# Mutating a minibinder against a DUF1643 domain-containing protein

The target was a DUF1643 domain-containing protein from Burkholderiaceae.

Target sequence: MKRLIETDPACERGMHLSDCGANRYRLWRAWDTSRPTLAFLMLNPSTADHLVDDPTITRCFARAVANNFGRLEVANLYPLRATNPDELLLHPDPLGPRNRANGAILEAIDSASMVICAWGLHEAAARRAAGVLHLLRITSMSGKLFHLGLNLDGNPKHPLYIAAATQPVPLECVARPKLGKDYLKSRATREV

Starting binder sequence: RFFDEEELLKDFTPEQKREFRRIRRRLIESALDAFFRTYDRLSPEGRDELVEQLKERFQRRQEEFFIEFFRRYGNGRGDDLQRRFDR

Predicted starting complex, target first:
Amino acid sequence: MKRLIETDPACERGMHLSDCGANRYRLWRAWDTSRPTLAFLMLNPSTADHLVDDPTITRCFARAVANNFGRLEVANLYPLRATNPDELLLHPDPLGPRNRANGAILEAIDSASMVICAWGLHEAAARRAAGVLHLLRITSMSGKLFHLGLNLDGNPKHPLYIAAATQPVPLECVARPKLGKDYLKSRATREV
Amino acid sequence: RFFDEEELLKDFTPEQKREFRRIRRRLIESALDAFFRTYDRLSPEGRDELVEQLKERFQRRQEEFFIEFFRRYGNGRGDDLQRRFDR
């Protein structure tokens, strides 16, 4: 596993890759060690690396700065780097080593004071998100999960097209009904 | 949980805080190992039961870790943590 770091006077920029480079486990930007960490949990990495931001990372960074955070962490439900997320459905093993995939998520989220869930509607998210949310519940990290709005199916919206002024909402308020007893009531039908 | 990590660690040195976080990470990795053995093979209902069992086990182990860490480094405050967890 490779850890790539660039530090200039204003910002440490890094990422954590598999040896072959196919998987990105974490990406971060750190500019003020006296301030807390904002994490985003998205679907899968795209083109950003430790030196170059893509439009999504640029938007996440701007939100973190505007809201008085000092570090951005980016983690994903899947570590597989792909610009087209349909590759997650076609790849024979899009998670790779499970301990590394899940461990990277937990490490990023454990370090954060707030986590914005933002993995979107894609079918690959539907296959993976419940297991990740269960891991976060097991390790007592689900209380710091937020979102910037939910899609009709209950999955959190991707941050790229959300207004900068949109305030995060706790995912626990919505996710508890969907992941707990209210979810079971919905499947039992007839009950509200 | 019960305990705000920042408040718990406010009087520790940076080296002690790093040691605390390093040990906590290993505890989290152990929970991952327990999760992987069975989760994927279970029904949705079985998964919910496993999650509650593993959550309870993790909480207990984390409390034991906090007590031991504070007894070792916390100027006797480990006994205070033990009393808070025992209620």

Every structure and outcome described here was computed, not measured in an assay.

## Trial 1. I28->V

The I28->V variant, set against the starting baseline, was predicted to be an equivalent binder. On binder helix 2, I28 rested against target L106 and M141, and valine kept both partners in a shifted pose. This hydrophobic contact apparently tolerated the loss of one carbon. The baseline was unchanged.

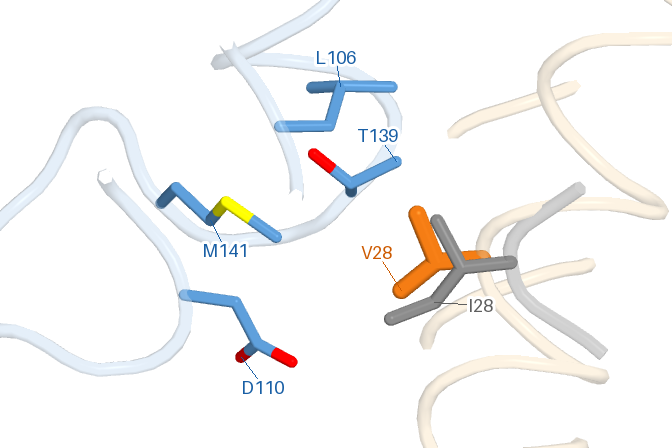
I28->V beside target L106, D110, T139 and M141, with the old side chain gray, the new one orange and target residues blue. Throughout, dashed lines are the polar contacts of just the one model drawn; the discussion ignores those that don't recur across predictions.

## Trial 2. E45->Q + L54->M + K55->E

Introducing E45->Q + L54->M + K55->E on binder helix 3 left predicted binding about the same. Position 45 had no lasting target contact, and methionine at 54 met target I138 as leucine had. Glutamate at 55 replaced a like-charge pairing with a salt bridge to target R137, but the pose shifted and binder E52 lost its own bridge to that arginine. One ion pair may simply have replaced another, and the baseline stayed.

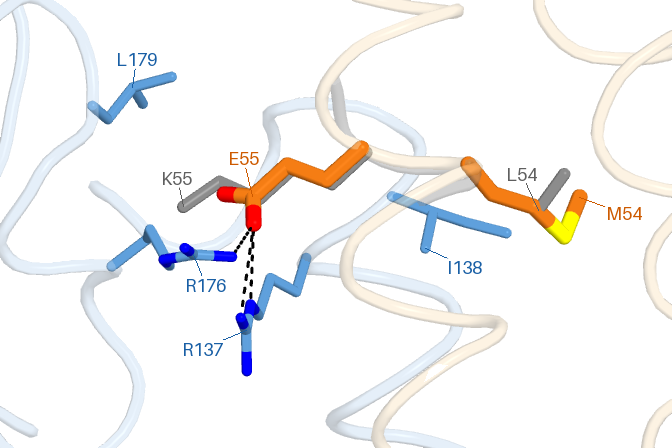
K55->E and L54->M near target R137 and I138, with the old binder superimposed on the new pose.

## Trial 3. L32->M + V51->S + K55->E

Predicted binding strength for L32->M + V51->S + K55->E was far lower than for the baseline. Methionine kept leucine's contacts with target N102, L106 and L135 and added G103, while binder E55 paired with target R137. Serine, however, only grazed target H134 and I138, where valine had fitted closely. Binder Y39 lost its hold on target H134, and binder E52 its salt bridge. Poorer packing around position 51 was a plausible cause, though not an isolated one.

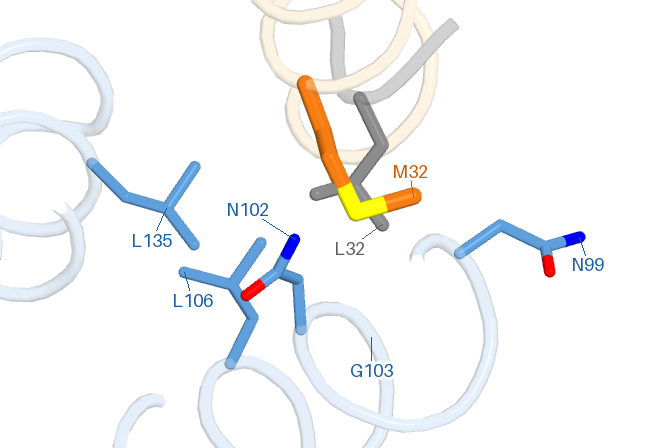
L32->M among target N99, N102, G103, L106 and L135.

## Trial 4. R25->Q + A31->G + R47->Y

The R25->Q + A31->G + R47->Y variant was modelled as a far weaker binder than the baseline. Binder R25 had formed a salt bridge with target E107, binder A31 had brushed target I138 and T139, and binder R47 had lacked a steady partner. The variant could not be placed reliably, so its contacts were unknown. Removing an ion pair and putting flexible glycine into a helix could both have contributed.

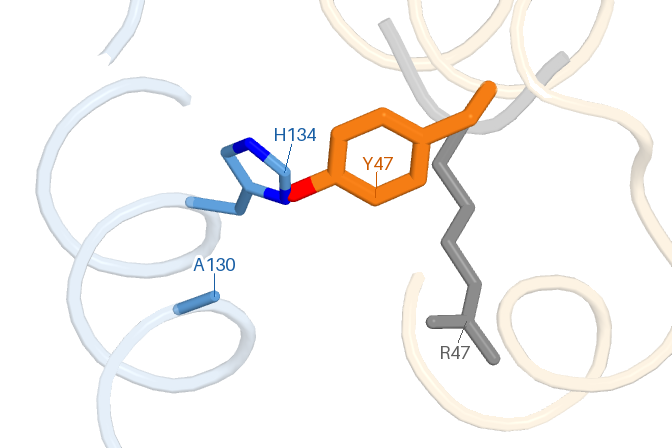
R47->Y near target A130 and H134, with the variant superimposed on the earlier pose.

## Trial 5. F2->Y

Introducing F2->Y produced no appreciable shift in computed binding. Neither ring engaged the target from this binder loop, so the added hydroxyl presumably had little to offer. Binder K55 stopped leaning on target R137 at no evident cost, and the mutation was not kept.

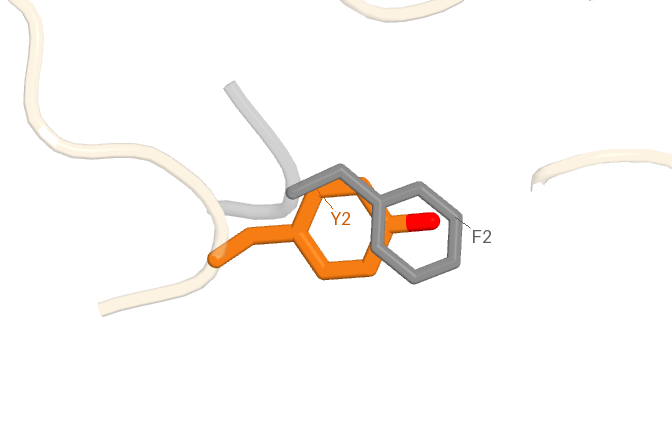
F2->Y, with no target residue near enough to be drawn.

## Trial 6. I28->V + F36->M + F58->D

Expected binding strength for I28->V + F36->M + F58->D was lower than for the baseline. The binder took a different pose, with position 28 moving from target L106 and M141 to L135, I138 and T139. Position 36 left target R98, N99 and N102 for R127. At 58, a ring lying against target I138 and T139 gave way to an aspartate that touched I138 and hydrogen-bonded to H134. Placing a charge at a hydrophobic contact may have encouraged the rearrangement.

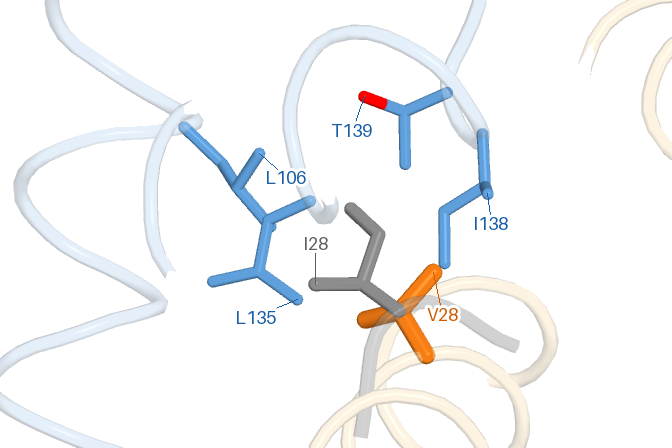
I28->V near target L106, L135, I138 and T139, with the old binder superimposed on the new pose.

## Trial 7. L32->F + F35->I + F58->L

Set against the baseline, the L32->F + F35->I + F58->L variant was predicted to bind far more weakly. Binder L32 had contacted target N102, L106 and L135, while the two binder phenylalanines had covered target L135, I138 and T139. No dependable pose emerged. All three replacements were hydrophobic, which suggested that side-chain shape mattered along with nonpolar character.

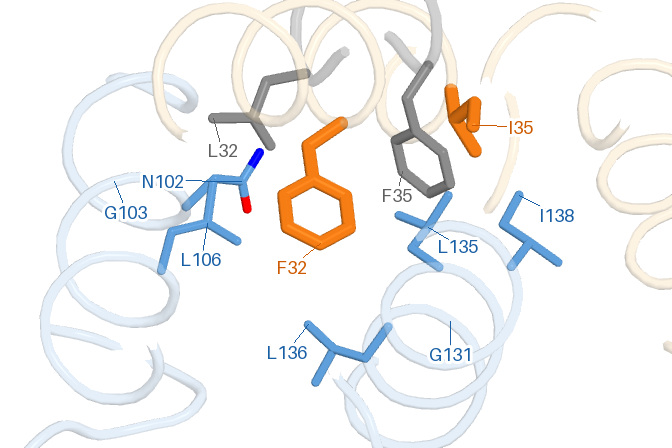
L32->F and F35->I near target N102, L106, L135 and I138.

## Trial 8. V51->Q

Introducing V51->Q brought a decline in predicted binding. Glutamine on helix 3 retained valine's contacts with target H134, R137 and I138 and added a hydrogen bond to H134, which binder F35 now touched as well. Yet binder Y39 lost its hydrogen bond to that histidine, and binder E52 its bridge to target R137. The longer, polar side chain seemed to disrupt more than it supplied.

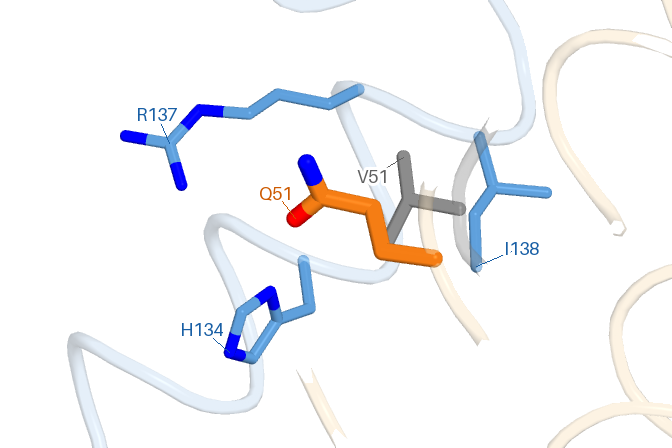
V51->Q beside target H134, R137 and I138.

## Trial 9. R24->H + L32->W + F58->A

Computed binding strength for R24->H + L32->W + F58->A fell far below that of the baseline. With no trustworthy pose, only the old contacts offered clues. Histidine may have forfeited the salt bridge from binder R24 to target D110, tryptophan may have crowded target L106 and L135, and alanine could hardly replace a ring against target I138 and T139. Their separate effects remained unresolved.

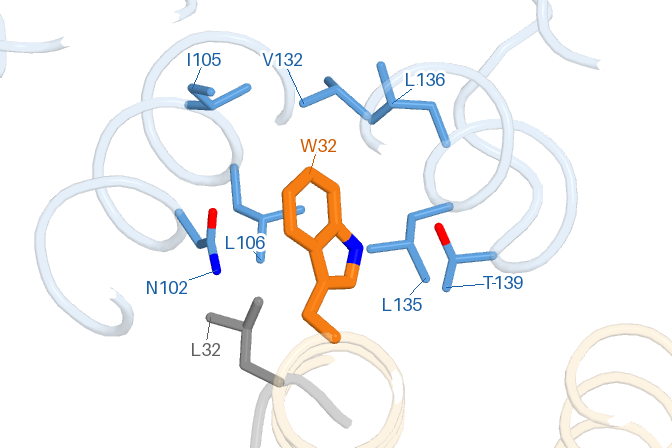
L32->W among target N102, I105, L106, V132 and L135.

## Trial 10. F2->Y + D48->E + D80->E

The F2->Y + D48->E + D80->E variant was predicted to be a stronger binder than the baseline. On helix 3, binder D48 had scarcely reached target H134. Glutamate, one methylene longer, hydrogen-bonded to it and formed a salt bridge with target R137, while binder K55 eased away from that arginine. Positions 2 and 80, the latter on helix 4, remained without steady contacts. Extra reach at 48 was the likeliest explanation, although it was not tested alone. All three mutations entered the new baseline.

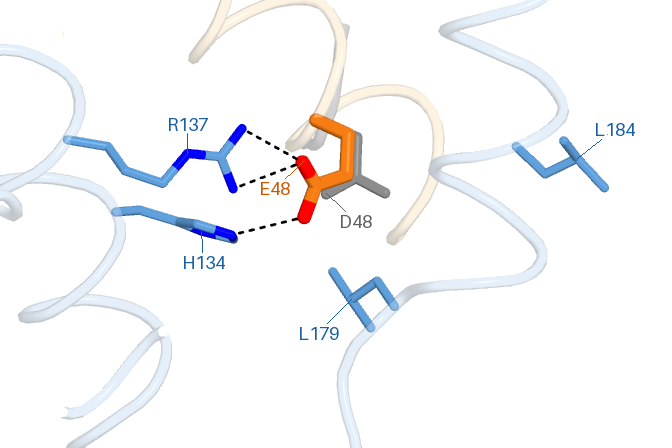
D48->E near target H134, R137, L179 and L184.

## Trial 11. V51->L

Introducing V51->L caused a steep decline in modelled binding. Valine had nestled against target H134, R137 and I138, whereas the leucine variant had no reliable placement. Together with the serine and glutamine variants, this suggested a site requiring a side chain both nonpolar and compact.

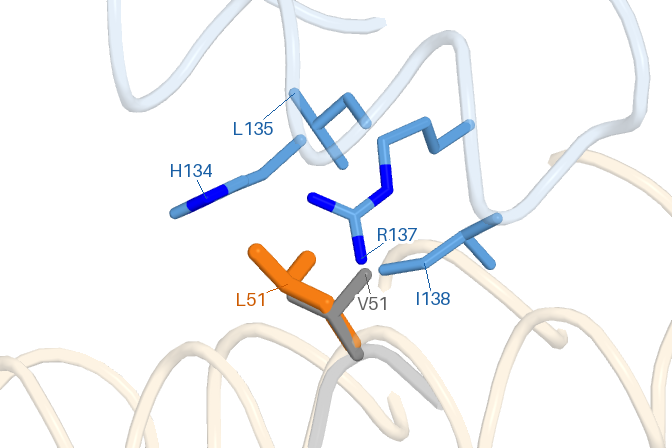
V51->L near target H134, L135, R137 and I138, with the variant superimposed on the earlier pose.

## Trial 12. F35->Y

Predicted binding strength for F35->Y was about level with the baseline. Tyrosine on helix 2 preserved the ring's contacts with target L135 and I138 and added a hydrogen bond to H134. The pose shifted, however, and binder Y39 lost its own bond to that histidine and its contact with target G131. Gains and losses apparently cancelled, and phenylalanine was retained.

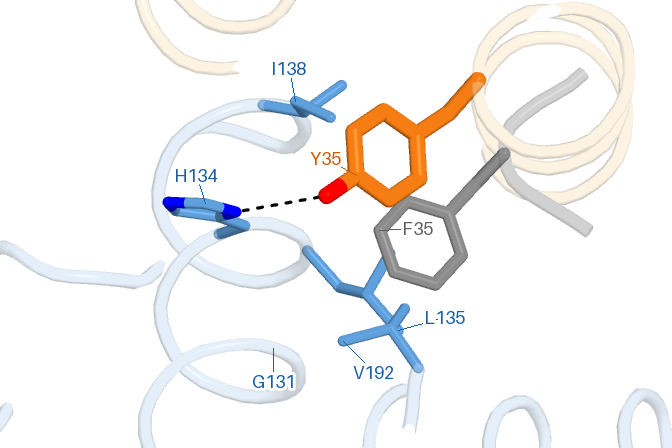
F35->Y beside target G131, H134, L135 and I138.

## Trial 13. R25->N + F35->I + E56->W

The R25->N + F35->I + E56->W variant was computed to be a much weaker binder than the baseline. Asparagine only skimmed target E107, which arginine had held in a salt bridge, and isoleucine lost the ring's contacts with target L135 and I138. Position 56 had no steady partner either way. As the pose shifted, binder I28 also parted from target D110 and M141. Either loss on helix 2, the charge or the ring, could have been responsible.

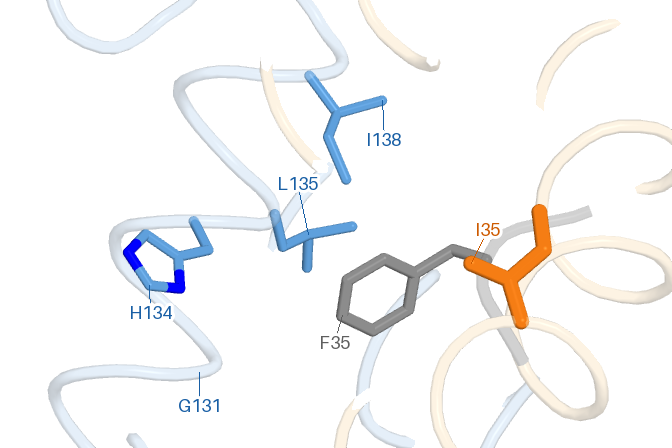
F35->I near target G131, H134, L135 and I138.

## Trial 14. E45->A

Introducing E45->A made essentially no difference to predicted binding. Neither side chain held a lasting target contact from this helix 3 position. As with glutamine in trial 2, the charge appeared dispensable, and the baseline stood.

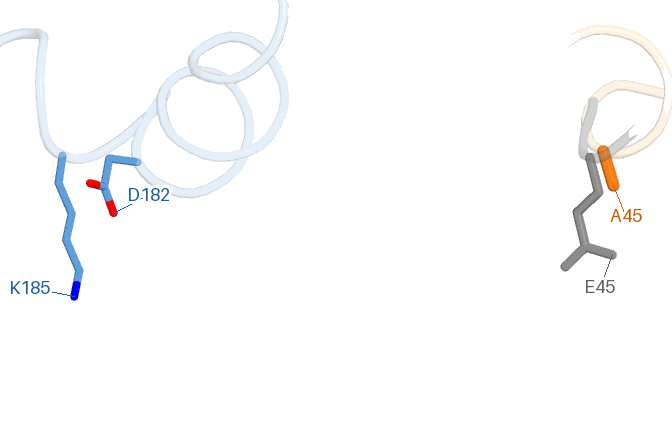
E45->A with target D182 and K185.

## Trial 15. E52->V + K55->D + E56->M

Modelled binding strength for E52->V + K55->D + E56->M was lower than for the baseline. Position 52 touched target R137 only lightly before and after, and position 56 stayed unengaged. Aspartate at 55 turned a glancing contact with that arginine into a salt bridge, but binder E48 lost its bridge. The pose shifted too, moving binder I28 from target L106 and D110 toward T139. An acid at 55 again seemed to compete with an existing pairing, although it was never tried alone.

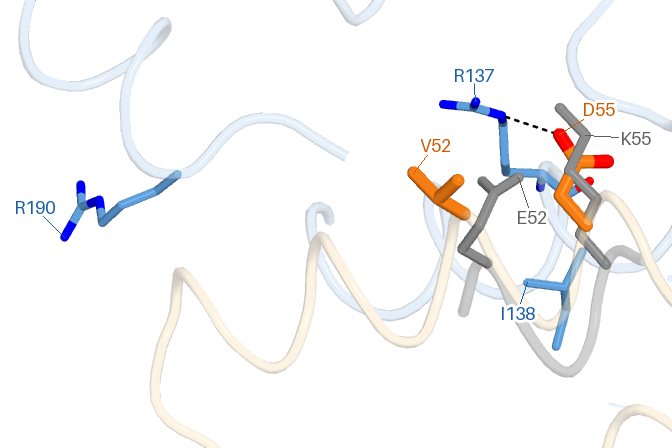
K55->D and E52->V near target R137, I138 and R190.

## Trial 16. F36->E

The F36->E variant, set against the baseline, was predicted to be a stronger binder. Phenylalanine on helix 2 had leaned on target R98. Glutamate lay against both R98 and N99 and formed hydrogen bonds to the backbone of target N99 and to target N102. Binder F35 also gained contact with target G131, and binder F58 with target S140. A carboxylate probably suited this polar patch because it could accept hydrogen bonds unavailable to the ring. The mutation joined the baseline.

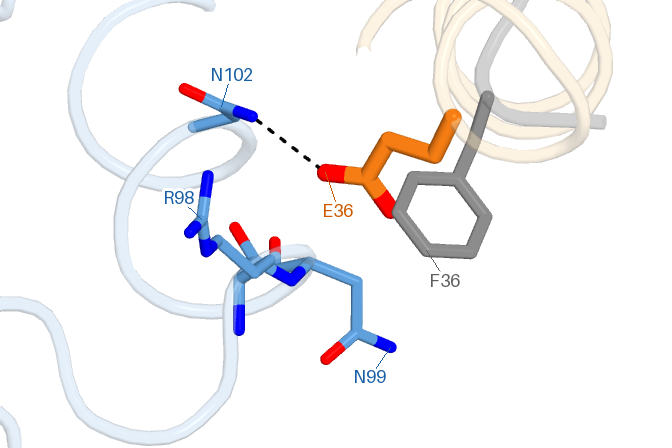
F36->E beside target R98, N99 and N102.

## Trial 17. E52->D

Introducing E52->D gave no real change in expected binding. In this baseline, binder E52 formed a salt bridge with target R137. Aspartate preserved it in a shifted pose, with binder K55 settling against target I138. The shorter acid apparently sufficed, but it was not carried forward.

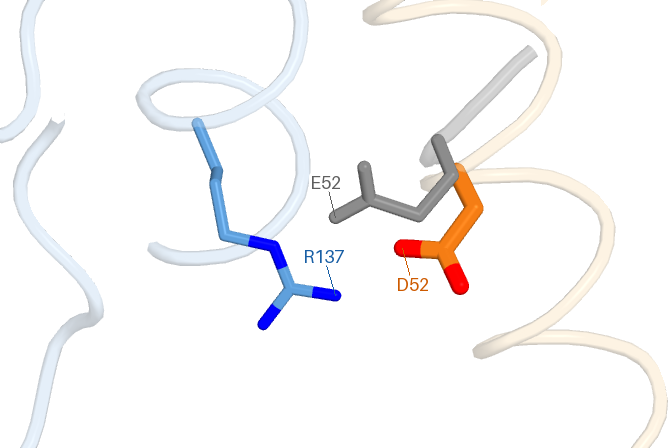
E52->D beside target R137.

## Trial 18. R24->H

Predicted binding strength for R24->H was far lower than for the baseline. Arginine on helix 2 had lain against target D110 and formed a salt bridge with it, while histidine, shorter and mostly uncharged, made no steady contact. The pose shifted, separating binder I28 from target L106 and D110, and binder L32 from target N102. The ion pair thus appeared to hold the neighbouring hydrophobic contacts in register.

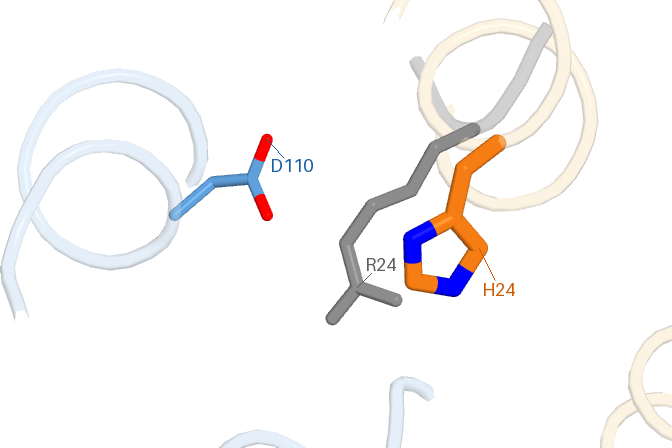
R24->H beside target D110.

## The final design

The best design was the variant from trial 16, which carried F2->Y + F36->E + D48->E + D80->E. It was predicted to bind far better than the starting design, with a confidently modelled interface.

Final binder sequence: RYFDEEELLKDFTPEQKREFRRIRRRLIESALDAFERTYDRLSPEGREELVEQLKERFQRRQEEFFIEFFRRYGNGRGDELQRRFDR

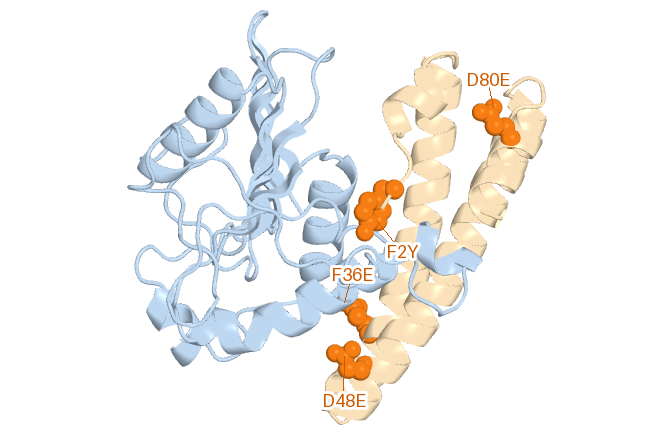
The final complex, with the target pale blue, the binder pale orange and side chains that differ from the start as orange spheres.

## What this target wants from a binder

The predictions favored a closely fitted hydrophobic face on binder helices 2 and 3, where I28, L32, F35, V51, L54 and F58 covered the target surface around L106, L135, I138 and T139. Position 51 did best with compact, nonpolar valine. Position 28 accepted isoleucine or valine, and position 35 phenylalanine or tyrosine. Keeping leucine at 32 and a ring at 58 was also favored, though only on evidence from combined mutations.

Around that face, the predictions favored polar side chains with enough reach: arginine at 24 for target D110, glutamate at 36 for target R98, N99 and N102, and probably glutamate at 48 for target H134 and R137. Either acid served at 52, and binder Y39 supplied a hydrogen bond to target H134.

They disfavored histidine at 24, larger or polar residues at 51, and combinations that removed the arginine at 25 or the ring at 35. New bonds to target H134 or R137 brought no predicted gain when they displaced bonds the binder already made.